Engineer: The target is pyrroloquinoline quinone biosynthesis protein PqqD from Pseudonocardia: MPAPRRGERAARAATVTGGSRPRLGRHVRMRPDRPTDGWVLLGPETVVVLNRTGHAVLRLCDGERTVDDIVAALVADFDEADELVVGEQVRDYLARLVDRNLVALG

The starting minibinder is: SEKERVEKELKELIKKAKGEDKKEAEKYLKQLEFYIENGEEAERTYENYKLFMLFLKLFVYKLRKKVEEEEAAQ

The predicted pose of the binder on its target:
């Protein structure tokens, strides 16, 4: 009988909320990536390419800001942004990174 | 497709954009063309795609308004 994978268990247990305080996971670093003119997350056994918006989110993941703080900062320059929709997408994105042990919550 | 419609508008806006807005738009275009070249598989890697498209569309809207204002002032 197969044991649950660590990532699957973390994803099913983790809930990212507006009050969560995300940070980069242990031994995870964010670095420029010249071929894409963008950024990557480097973990022990994984590399994830970030687009501009992913980088903008993760640069604010300092373990002190809540997700609500991060969303407010991201939308500050866009009068037309729907903060509820942006918040849903940011939480969904961060939850996937938590599942992959690239982001940790508080 | 949505990607191709946004690509077309972004290319037109880049012709008119200046300075840092133009540089930012060119970076977005390169990343969008990556998704276009990789089709639906890139879309299924959606933790990057959905968030990217959300902010790309916001950026395009804001850039369009800036370009329209500059043209009206000329």

Analyst: Structures and binding outcomes alike are in silico predictions from a model's assessment of the interface, not measurements.

Engineer: The first mutant combines E47K, L51H and K62F. Binder E47 touches target R96 and pairs with R100, L51 sits against target T53, Q89 and V90, and K62 meets target D77 and F78. What's the binding verdict?

Analyst: Unfavorable: predicted binding is far weaker, with no reliable placement. Reversing a charge beside arginines and making a leucine contact polar could both hurt, but the effects aren't separated.

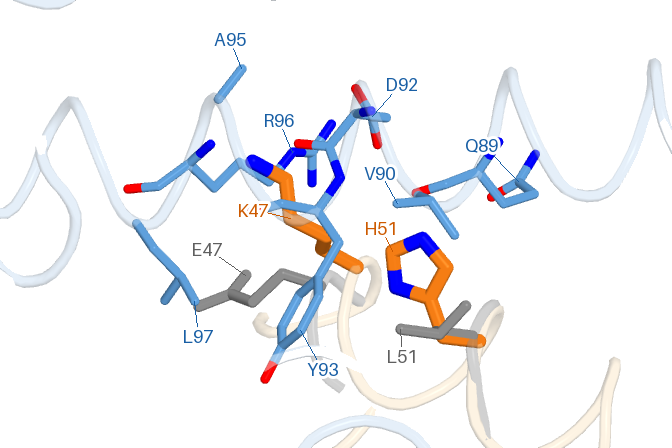
L51H and E47K on the template's pose near target Q89, V90 and R96, with old side chains gray, new ones orange and target residues blue. Throughout, dashed lines are the polar contacts of just the one model drawn; the text follows the consensus of the predictions, so the two can differ.

Engineer: In binder helix 2, K30 grazes target D37, while Q31 touches target N51 and hydrogen-bonds to R52's backbone. Is the K30R, Q31H mutant a poorer binder than the template, our best design so far?

Analyst: No, it is predicted to be equivalent, so the template stays. R30 bonds to target T36's backbone, and H31 preserves the glutamine's contacts, which may explain the tie.

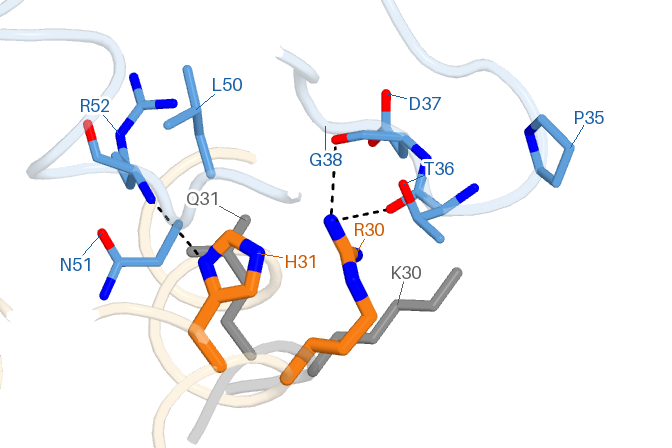
Q31H and K30R near target T36, D37, N51 and R52.

Engineer: Say we put L51F alone into helix 4, where the leucine meets target T53, Q89 and V90. Gain, loss or no real change?

Analyst: A large predicted loss, leaving no trustworthy pose. The site probably fits leucine too closely to accept a rigid, larger ring.

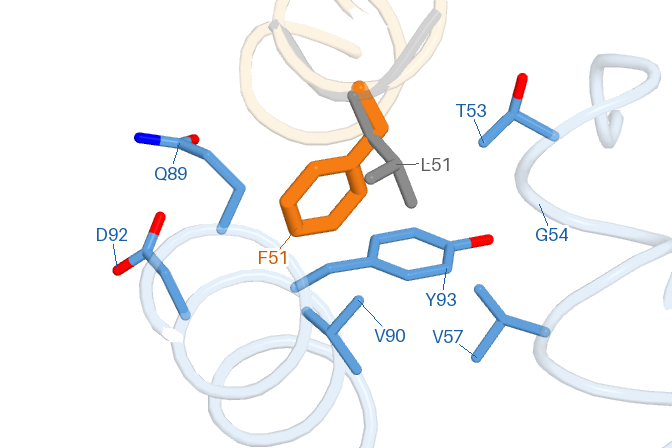
L51F on the template's pose near target T53, Q89 and V90.

Engineer: Along that helix, K50 brushes target Q89, F55 rests on target L74, F78 and V86, and L58 on target F78, E80 and A81. Is the K50Y, F55Y, L58I mutant stronger or weaker?

Analyst: Far weaker in the prediction, and its contacts are uncertain. Added hydroxyls or altered branching might disturb the nonpolar packing, but no single mutation can be blamed from this mutant.

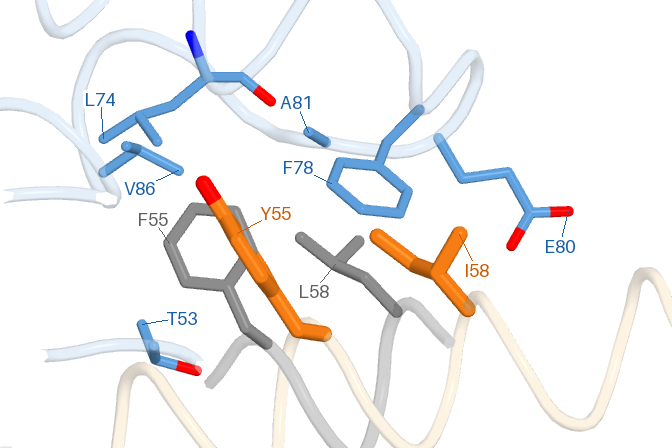
F55Y and L58I near target L74, F78, A81 and V86.

Engineer: Does F55Y alone improve complementarity with that target patch of L74, F78 and V86?

Analyst: No, modelled binding worsens sharply. Y55 trades target V86 for T53, binder L58 loses target E80 and A81, and binder K62 leaves target F78. The hydroxyl probably suits this greasy patch poorly and displaces the helix.

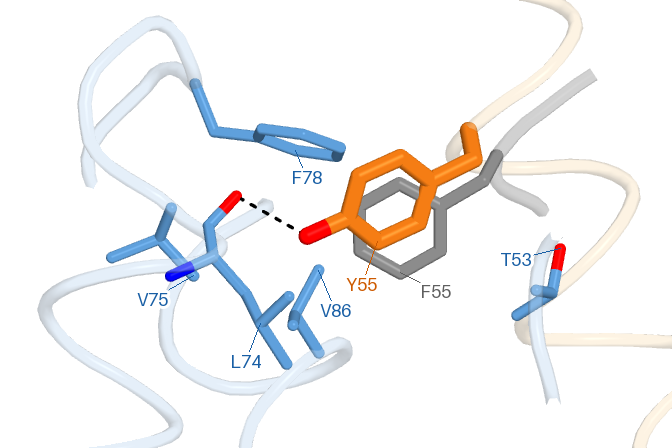
F55Y near target T53, L74, F78 and V86.

Engineer: Binder Y46, in helix 3, has no steady target contact, while K62 bonds to target D77's backbone and lies against F78. What's the verdict on Y46V with K62M?

Analyst: Unfavorable: much weaker predicted binding, in a different pose. V46 makes no lasting contact, and M62 touches target V75 and F78. Methionine cannot donate lysine's hydrogen bond, though valine might also unsettle helix 3.

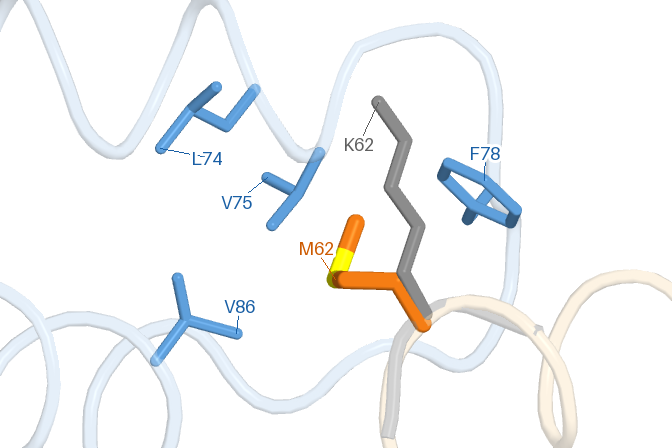
K62M near target V75 and F78, with the old binder laid onto the new pose.

Engineer: Suppose we introduce T45I and K50T. Binder T45, in helix 3, has no stable target contact, and K50 only skims target Q89. Gain, loss or no real change?

Analyst: A large predicted gain, and this becomes the template. I45 grazes target V49, and T50 settles against Q89. A shorter side chain at 50 may allow a closer approach, and isoleucine adds nonpolar surface, but the credit is unresolved.

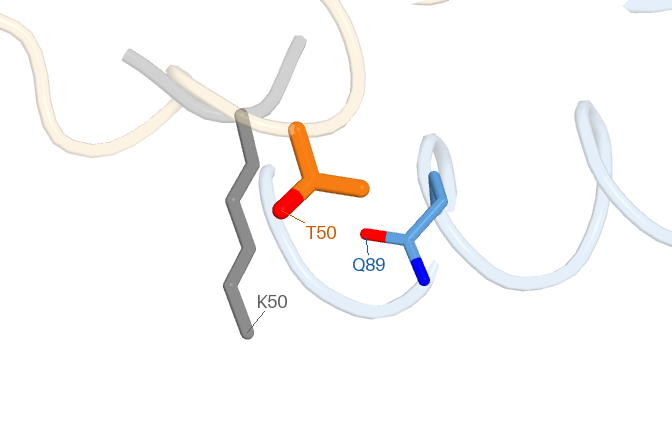
K50T beside target Q89.

Engineer: Binder Q31 now touches target N51 and R52, bonding to R52's backbone. Is Q31Y stronger or weaker than the template?

Analyst: Stronger, as modelled, so it carries forward. Y31 keeps both neighbors but bonds to target L50's backbone. Binder K30 gains a bond to target T36's backbone, and binder E47 reaches target Y93. The ring likely offers broader packing while positioning its hydroxyl for the new bond.

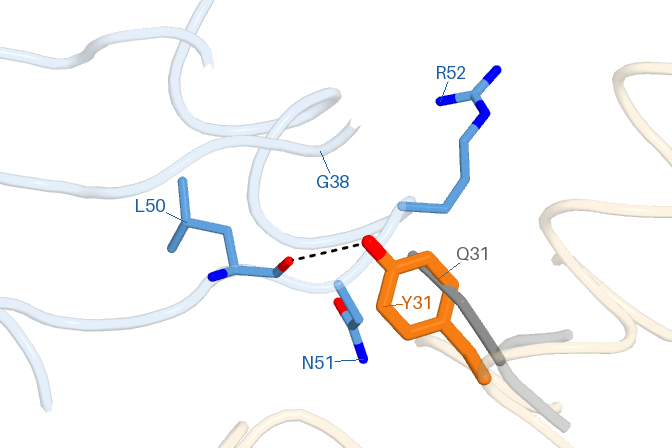
Q31Y near target L50, N51 and R52.

Engineer: Binder T50 contacts target Q89, L54 contacts target V85 and Q89, and F55 covers target L74, F78 and V86. Do T50Y, L54H and F55K together improve complementarity?

Analyst: No, computed binding is far worse, and no dependable complex emerges. Burying lysine's charge in the nonpolar patch is a plausible cause, though the other mutations may contribute.

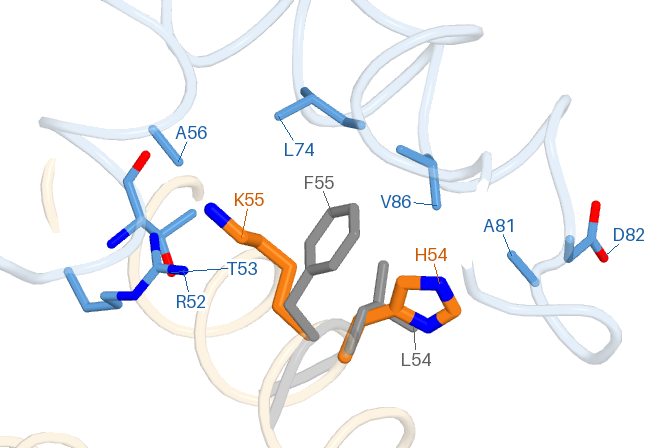
F55K and L54H on the template's pose near target L74, A81 and V86.

Engineer: Binder K27 brushes target D37, F55 occupies that same patch, and Y61 leans on target E80. Is the K27I, F55M, Y61K mutant a poorer binder?

Analyst: No, it is predicted to be better and becomes the template. I27 meets target R52, M55 retains target L74, F78 and V86, and K61 forms a salt bridge with target E80, although some packing elsewhere is lost. Removing a positive charge near R52 and adding one near E80 may help, but no mutation is isolated.

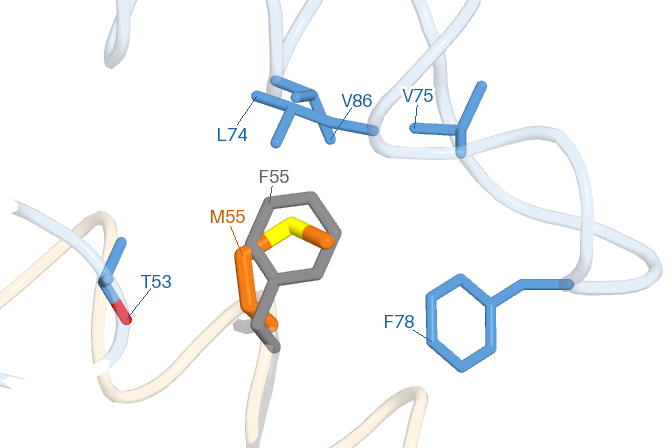
F55M near target L74, F78 and V86.

Engineer: Say we make F52T in helix 4, where the ring rests on target T53. Gain, loss or no real change?

Analyst: A predicted loss. T52 hydrogen-bonds to target N51 and T53, and binder N48 gains contact with T53, but binder Y35 loses its bond to N51. The new bonds apparently don't repay the loss of that bond and the ring's packing.

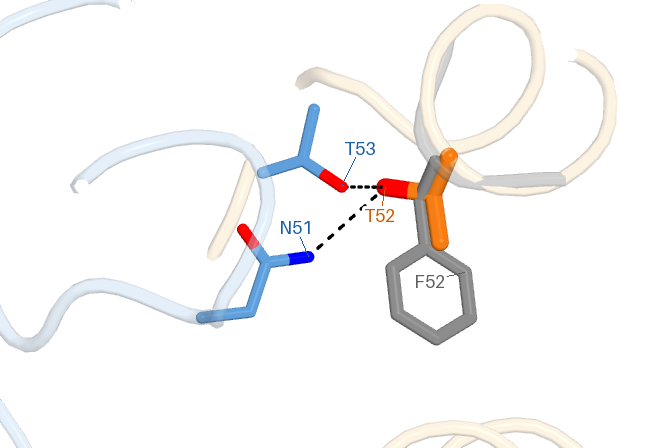
F52T near target N51 and T53.

Engineer: Binder Y46 now lies along target V49, L50 and N51, and L51 still meets target T53, Q89 and V90. Is Y46I with L51S stronger or weaker?

Analyst: Far weaker by prediction, without a credible pose. Serine probably leaves the leucine's site underfilled, and losing the ring at 46 may add to the cost.

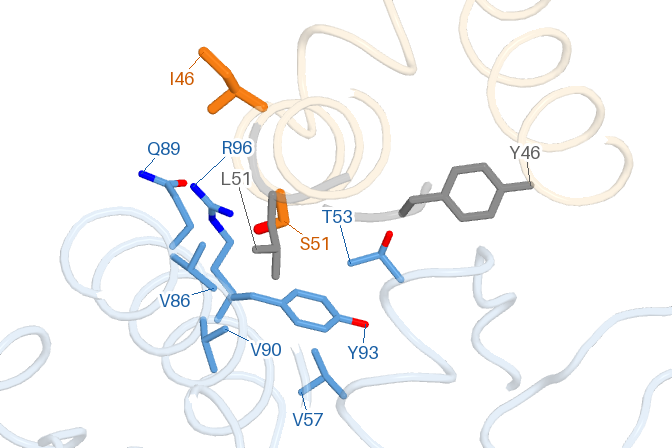
L51S and Y46I on the template's pose near target T53, Q89 and V90.

Engineer: Does Y46F improve the fit against target V49, L50 and N51?

Analyst: No, expected binding is about the same, so Y46 stays. F46 keeps those contacts, suggesting that the hydroxyl is dispensable.

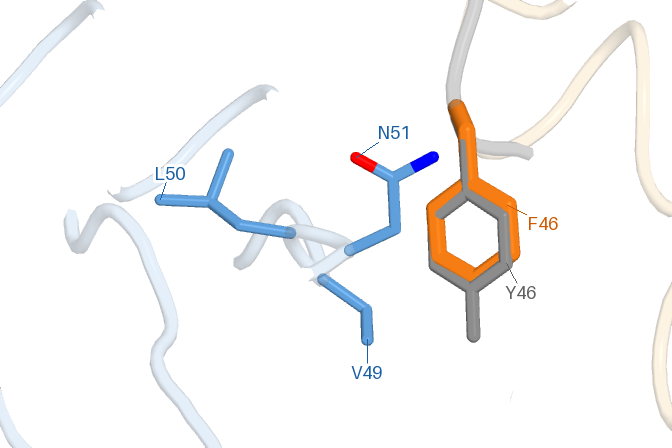
Y46F near target V49, L50 and N51.

Engineer: Binder K30 bonds to target T36's backbone. E47, in a binder loop, has a backbone hydrogen bond with target R96 and a salt bridge with R100. What's the verdict on K30A with E47M?

Analyst: Unfavorable: far weaker computed binding, with the placement unresolved. Both mutations remove polar side-chain partners for the target, so either could be responsible.

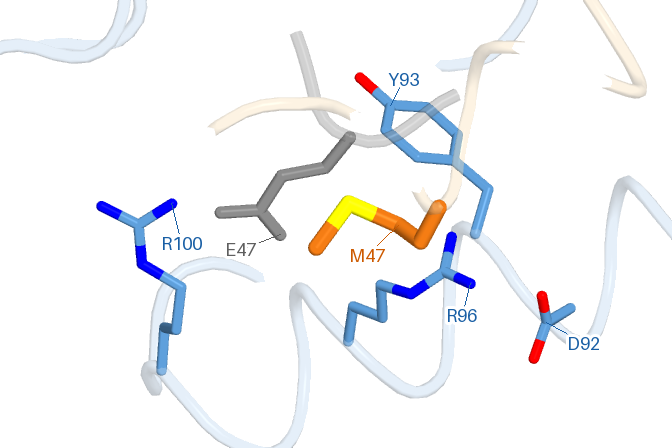
E47M on the template's pose near target Y93, R96 and R100.

Engineer: Binder T50 touches target Q89, and L54 touches target V85 and Q89. Is the T50R, L54Y mutant a poorer binder?

Analyst: No, it is modelled as equivalent, and the template stands. R50 only skims Q89, while Y54 bonds to target D82's backbone and covers V85 and V86. These and other added contacts may offset the looser fit at 50.

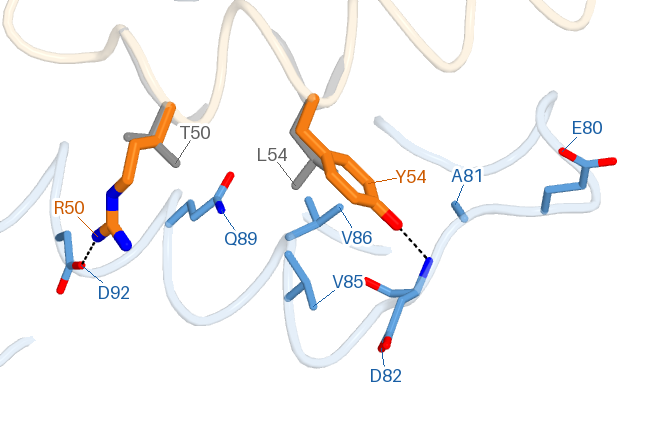
L54Y and T50R near target D82, V85, V86 and Q89.

Engineer: Suppose we introduce I45A, where the isoleucine just reaches target V49. Gain, loss or no real change?

Analyst: No real change is predicted, so I45 remains. A45 lightly touches target V48 and V49. Bulk seems unnecessary here, which hints, without proving it, that K50T mattered more in the earlier pair.

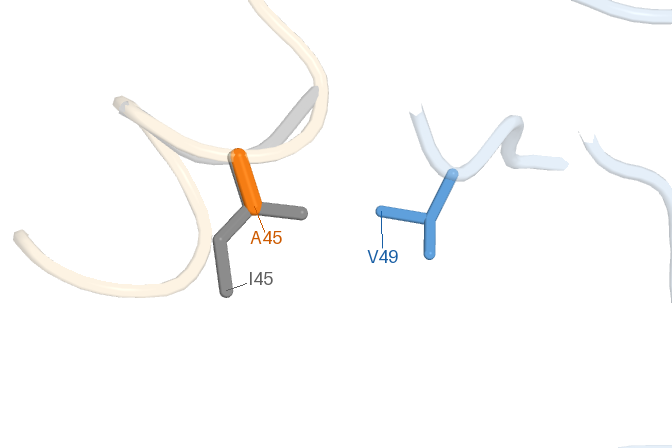
I45A beside target V49.

Engineer: Which design ranks best overall?

Analyst: The one carrying K27I, Q31Y, T45I, K50T, F55M and Y61K, which has a confidently modelled interface and far better predicted binding than the start: SEKERVEKELKELIKKAKGEDKKEAEIYLKYLEFYIENGEEAERIYENYTLFMLMLKLFVKKLRKKVEEEEAAQ

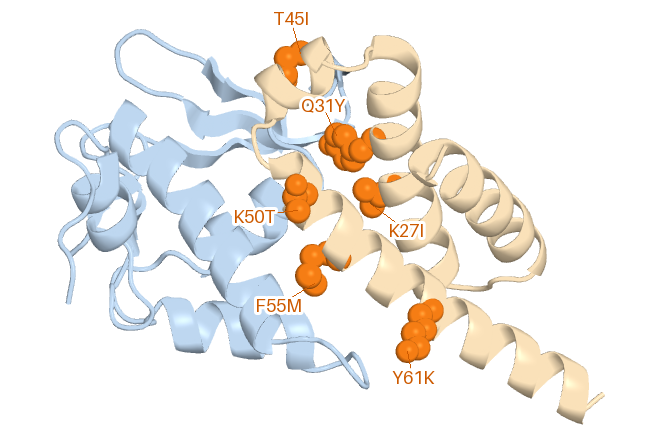
The final complex, with the target pale blue, the binder pale orange and side chains that differ from the start as orange spheres.

Engineer: What does this target want from a binder?

Analyst: The predictions favor a nonpolar face on binder helix 4: L51 against target T53, Q89 and V90, F52 on target T53, methionine or phenylalanine at 55 against target L74, F78 and V86, and L58 alongside. Aromatic rings at binder 31 and 46 cover the target stretch from V49 to R52, and binder T50 sits well on target Q89.

Around that core, they favor matched charges, with binder E24, E47 and K61 facing target R52, R100 and E80 respectively, and binder K30 and K62 bonding to the target backbone. That support comes from modelled contacts and combined mutations, so it is less certain. Binder position 45 appears tolerant. The predictions argue most directly against phenylalanine at 51, threonine at 52 and tyrosine at 55, and more tentatively against polar residues at 51, lysine at 55 or losing the acid at 47.